The target is the ArnR1-like winged helix-turn-helix domain-containing protein from Archaea.

Target sequence: MHKKDRRERFDIIYNILTILNNENVYKTILARKAKLDSRSIDKYVNLLQRTNLITVDASKGGRHILKITEKGRAFLNIYEELIRLIRC

Starting binder: SKLREIGNEFRDEIKEIYEKDGFGDDSYEEIAELLFTFLFKLLSEVPISPKLLKELVRLFLEAIQNGSLDEIEKAIDKFVEKVEKSQNQ

Every structure and effect described here is computed rather than measured.

The first mutant has methionine in place of Glu30 and aspartate in place of Glu33, both in binder helix 2. Glu30 rests on the target's Lys3, and Glu33 forms a salt bridge with its Arg7. Predicted affinity is essentially unchanged, so the starting design remains the running best. Met30 still reaches Lys3, and Asp33 touches the target's Arg6 and Arg7 without the bridge, which seems dispensable.

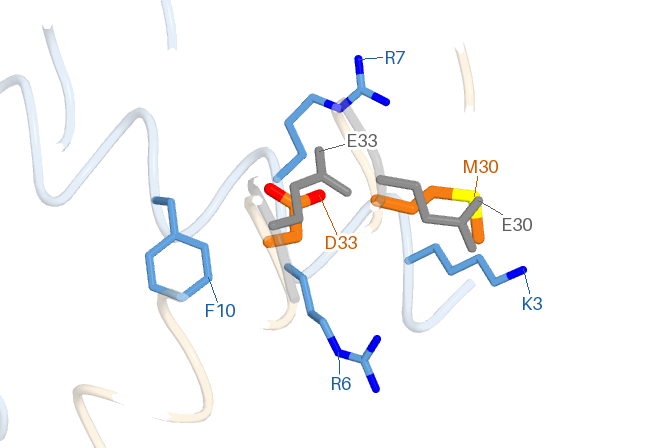
Methionine at 30 and aspartate at 33 near Lys3, Arg6 and Arg7, with old side chains gray, new ones orange and target residues blue. Only one of the repeated predictions is pictured each time, with dashes for its possible hydrogen bonds; the text follows the consensus of the predictions, so the two can differ.

Next comes alanine in place of Glu30, with tyrosine in place of Phe40. This helix 2 phenylalanine sits among the target's Phe10, Ile13, Leu47, Leu48, Leu53 and Phe75. The mutant is predicted to bind worse and is dropped. It has no reliable pose, but burying a hydroxyl in so greasy a pocket is a plausible cost.

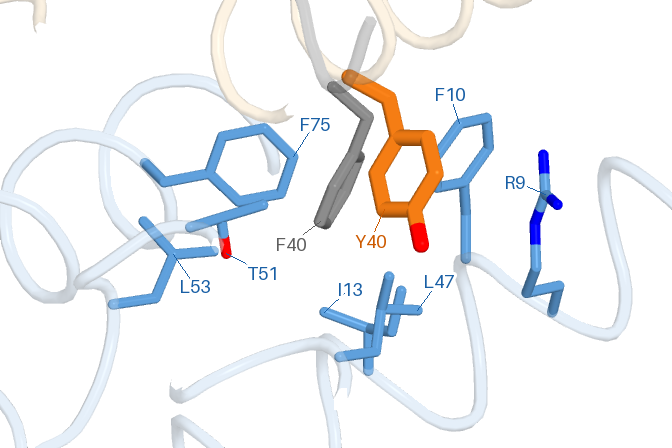
Tyrosine at 40 with the target's Phe10, Ile13, Leu47 and Phe75.

Glycine in place of Ala32 removes a helix 2 methyl group that lies against the target's Leu82. The effect is computed to be neutral, and the running best stands. Glycine only grazes the target's Leu82 and Ile86, so the methyl probably contributes little.

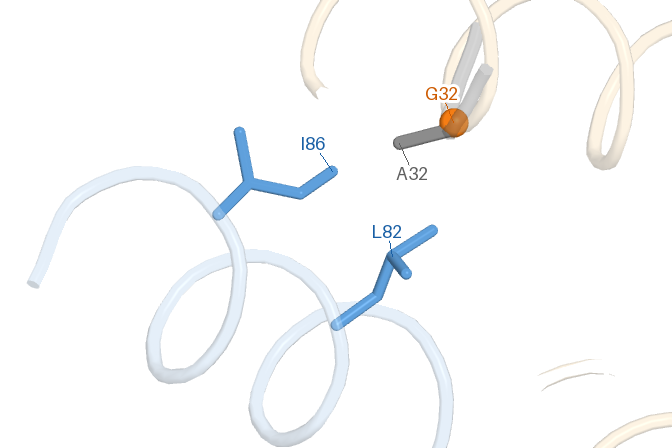
Glycine at 32 beside the target's Leu82 and Ile86.

Tyrosine in place of Phe40 returns to the pocket, now with lysine in place of Glu29, which pairs with the target's Arg7 and touches its Ile86. Predicted affinity is lower, and neither mutation is kept. The placement is uncertain; the hydroxyl could be responsible, as could a positive charge facing arginine.

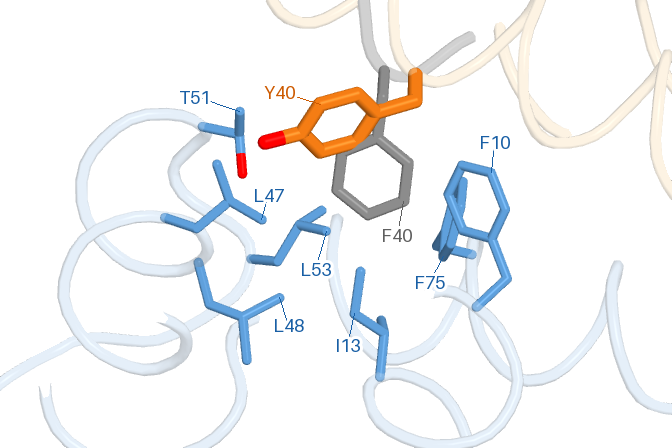
Tyrosine at 40 among the target's Phe10, Leu48, Leu53 and Phe75.

Another mutant has arginine in place of Asp25, a helix 2 residue with no consistent target contact, and glutamate in place of Lys54, which meets the target's Ala74 from helix 3. It is predicted to bind better and becomes the running best. Arg25 hydrogen-bonds to the backbone of the target's terminal Cys88, while Glu54 touches both Ala74 and Ile78. Either added contact might explain the gain, which comes even as Glu33 loses its bridge to the target's Arg7.

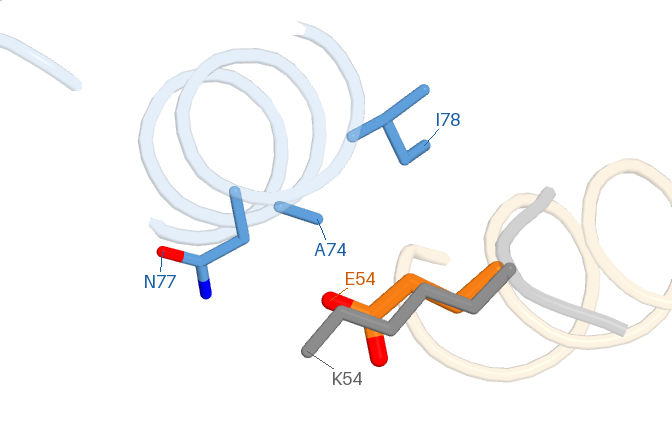
Glutamate at 54 near the target's Ala74, Asn77 and Ile78.

Onto this design go valine in place of Lys20, glutamine in place of Glu29 and tyrosine in place of Ile48. Lys20, in helix 1, has no regular contact; Glu29 bridges to the target's Arg7; and the loop residue Ile48 hydrogen-bonds through its backbone to the target's Lys71. The combination is computed to be strongly unfavorable and is discarded. No convincing complex emerges, though a lost charge pair or a disturbed loop could contribute.

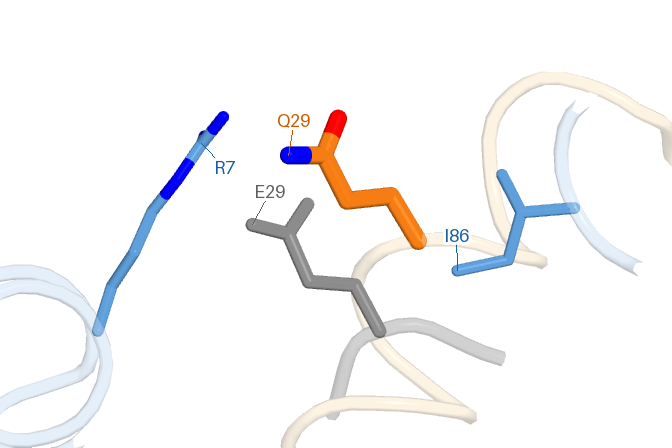
Glutamine at 29 beside the target's Arg7 and Ile86.

The next set is asparagine in place of Tyr28, tyrosine in place of Phe40 and lysine in place of Ser44. Along helix 2, the original residues touch the target's Ile86, fill its hydrophobic pocket and brush its Thr51, respectively. Predicted affinity is much lower, leaving the running best unchanged. Again there is no dependable pose. Tyr40 is the recurring suspect, although Lys44 might also be repelled by the target's Arg50.

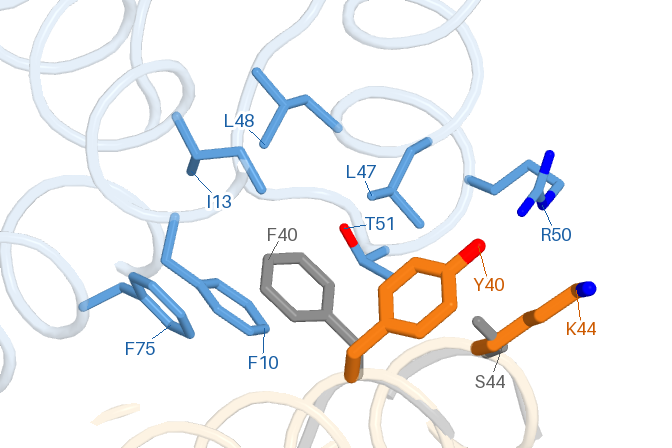
Tyrosine at 40 and lysine at 44, overlaid on the earlier pose, near the target's Phe10, Leu47, Arg50 and Thr51.

Now take aspartate in place of Glu29, lysine in place of Leu53 and isoleucine in place of Leu61. Glu29 pairs with the target's Arg7, and the two helix 3 leucines lie on its Ile78 and Leu82, respectively. This mutant is predicted to bind far worse and is set aside. Its pose is unresolved, but Lys53 would bring charge to a nonpolar contact, and the shorter Asp29 may not reach its partner.

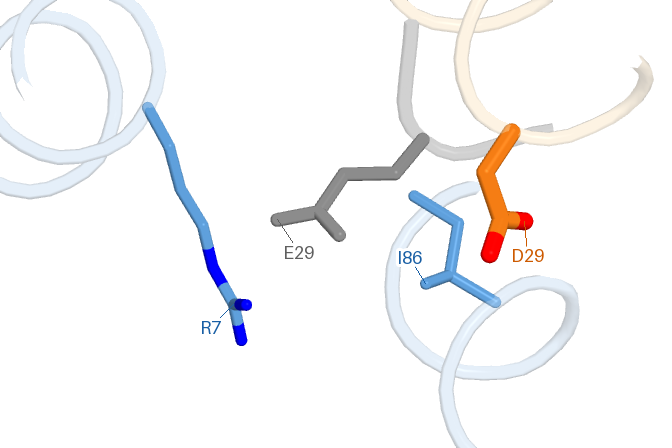
Aspartate at 29, overlaid on the earlier pose, with the target's Arg7 and Ile86.

Isoleucine in place of Leu61, at the target's Leu82, is then paired with leucine in place of the pocket residue Phe40. Predicted affinity holds about level, and neither is adopted. Ile61 keeps its contact, whereas Leu40 retains only the target's Phe75. Gains elsewhere, including a restored bridge from Glu33 to the target's Arg7, may compensate. The pocket appears to accept a smaller side chain that stays nonpolar.

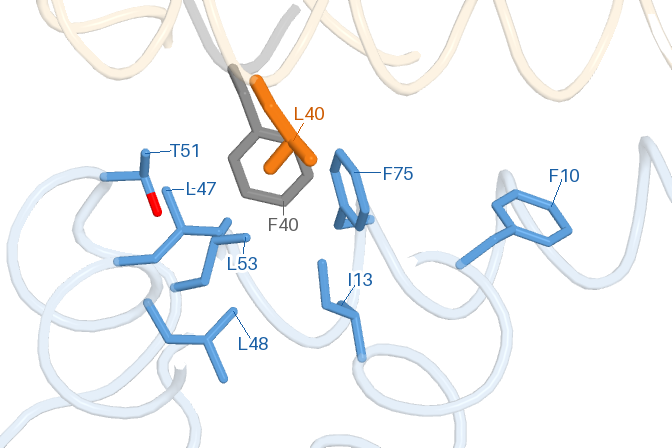
Leucine at 40 with the target's Phe10, Ile13, Leu47 and Phe75.

Leucine in place of Phe36 alters the helix 2 residue that nestles against the target's Phe10, Phe75, Tyr79 and Leu82. This mutation is computed to be favorable and joins the running best. Leucine keeps all those partners, and the binder's Leu39 now reaches Phe75. Less bulk may let the helix settle more comfortably against the target's aromatic rings.

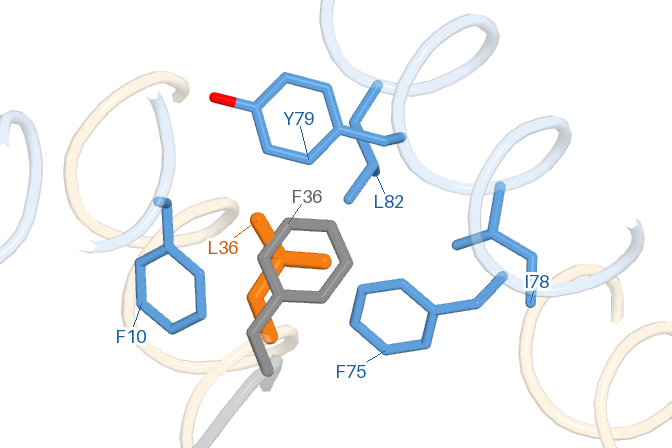
Leucine at 36 among the target's Phe10, Phe75, Tyr79 and Leu82.

With glutamate in place of Ser44, the change falls on a residue that only skims the target's Arg50 and Thr51. Predicted affinity is higher, and the mutation is carried forward. Glu44 forms a salt bridge with Arg50 and leans on the target's Leu47. Its length and negative charge seem well matched to the pocket's rim.

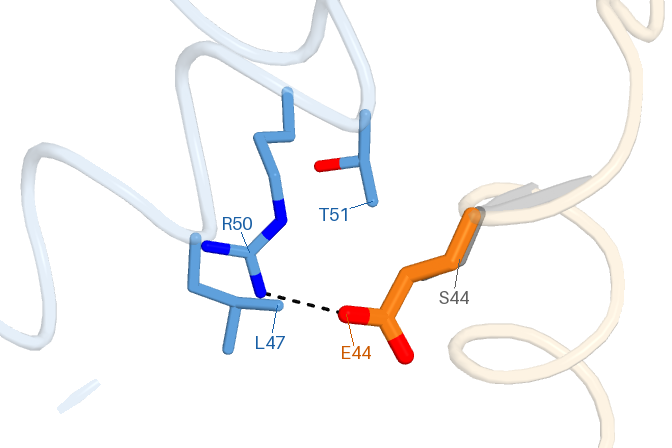
Glutamate at 44 near the target's Leu47, Arg50 and Thr51.

Histidine in place of the binder's Leu53 changes the helix 3 contact with the target's Ile78. The result is computed to be highly unfavorable, so leucine stays. The model finds no trustworthy pose. Together with the earlier lysine mutant, this suggests that the position needs a hydrophobic side chain, whether for the interface or for the binder's own fold.

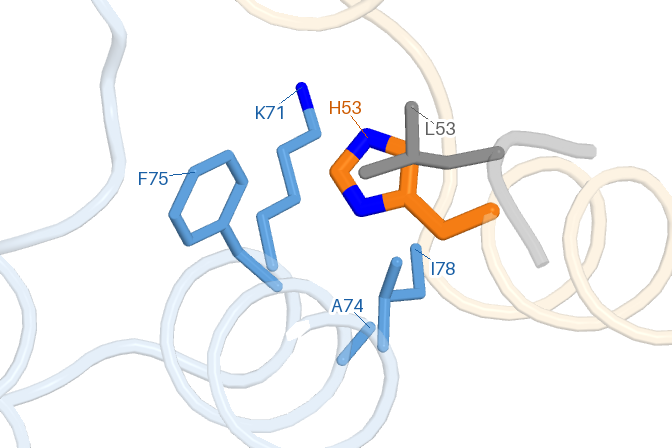
Histidine at 53 near the target's Ala74, Phe75 and Ile78.

The following mutant has lysine in place of Asp21, which makes no lasting contact from helix 1, and isoleucine in place of Leu39, which touches the target's Phe75 from helix 2. It is predicted to bind better and takes over as the running best. Lys21 has no steady partner either, Ile39 just brushes the target's Ile78, and some contacts elsewhere disappear. The contacts do not explain this gain.

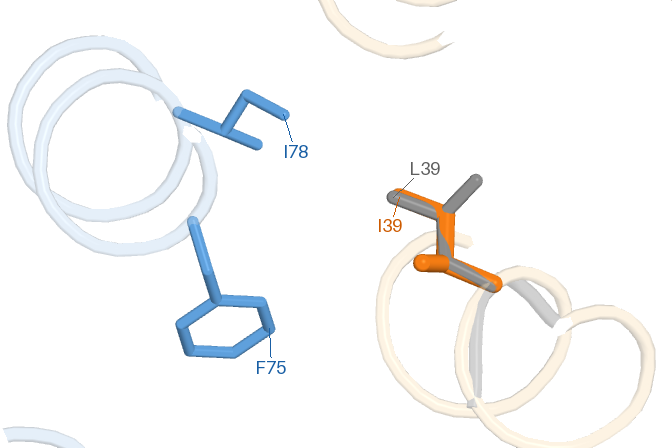
Isoleucine at 39 beside the target's Phe75 and Ile78.

Methionine in place of Leu43 comes with leucine in place of Pro50. Leu43, in helix 2, rests on the target's Thr51, and Pro50 meets its Glu70 and Lys71 from the start of helix 3. Predicted affinity falls sharply, and both are rejected. Met43 spreads onto the target's Leu53 and Lys71, but Leu50 moves to Ala74, and the binder's Glu54 loses Ala74 and Ile78. The new side chains may be pushing helix 3 out of position.

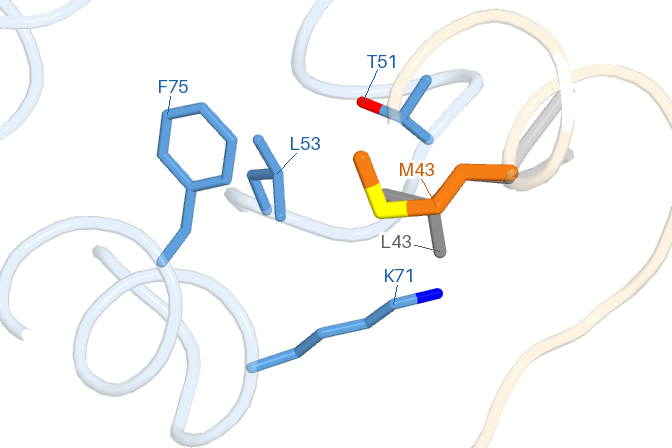
Methionine at 43 with the target's Thr51, Leu53 and Lys71.

In helix 2, a further mutant puts aspartate in place of Glu30, isoleucine in place of Leu36 and methionine in place of Glu44. Glu30 currently has no stable partner, Leu36 sits against the target's aromatic cluster, and Glu44 bridges to its Arg50. The set is computed to be unfavorable and is not kept. Asp30 gains a salt bridge with the target's Lys3 and Ile36 keeps the same neighbors, but Met44 cannot pair electrostatically with Arg50. That loss is a likely cause, though branching at 36 may also matter.

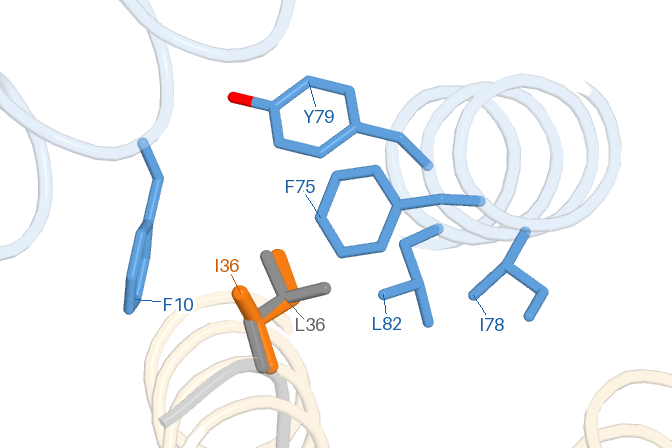
Isoleucine at 36 among the target's Phe10, Phe75, Tyr79 and Leu82.

Another combination has serine in place of Ala32, alanine in place of Pro50 and isoleucine in place of Leu61. On the target, Ala32 touches Leu82 and Ile86, Pro50 touches Glu70 and Lys71, and Leu61 touches Glu81 and Leu82. This mutant is predicted to bind better and becomes the running best. Ser32 and Ile61 keep only Leu82, and Ala50 only Glu70. Meanwhile the binder's Arg25 and Tyr28 rest on the target's Cys88 and Ile86, and Glu54 hydrogen-bonds to its Asn77. A subtle reseating may be responsible, but no single mutation can be credited.

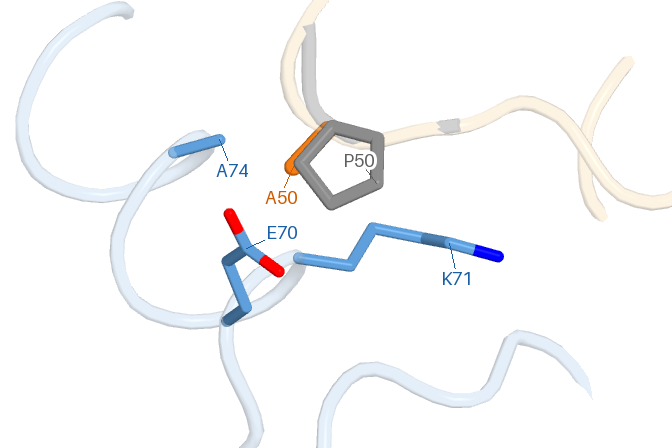
Alanine at 50 near the target's Glu70, Lys71 and Ala74.

That mutant is the best overall, with a confidently modelled interface and a predicted affinity far higher than the starting design's. It carries Lys21, Arg25, Ser32, Leu36, Ile39, Glu44, Ala50, Glu54 and Ile61.

Final binder: SKLREIGNEFRDEIKEIYEKKGFGRDSYEEISELLLTFIFKLLEEVPISAKLLEELVRLFIEAIQNGSLDEIEKAIDKFVEKVEKSQNQ

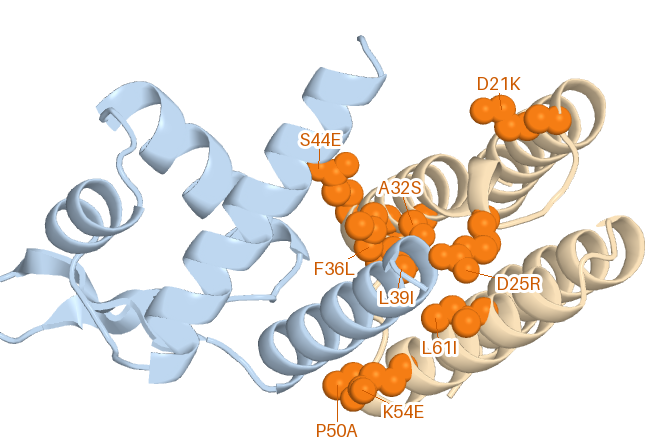
The final complex, with the target pale blue, the binder pale orange and the changed side chains as orange spheres.

For this target, the predictions favor a hydrophobic core supplied by binder helices 2 and 3. Position 40 suits phenylalanine, and tolerates leucine, in the pocket around the target's Phe10 and Phe75. At 36, leucine is preferred to phenylalanine. The binder's Leu53 and Val57 cover the target's Ile78, with Ile61 on its Leu82.

Around that core, the predictions favor glutamate at 44 for the target's Arg50, and retaining Glu29 for its Arg7. Arg25, reaching the target's Cys88 backbone, and Glu54, reaching its Asn77, also look useful, though they were introduced together. Small residues serve at 32 and 50.

The clearest thing to avoid is a polar or charged side chain at binder position 53. Tyrosine at 40, replacements for Glu29, and methionine at 43 with leucine at 50 also accompany lower predicted affinity, although none of these mutations was tested alone.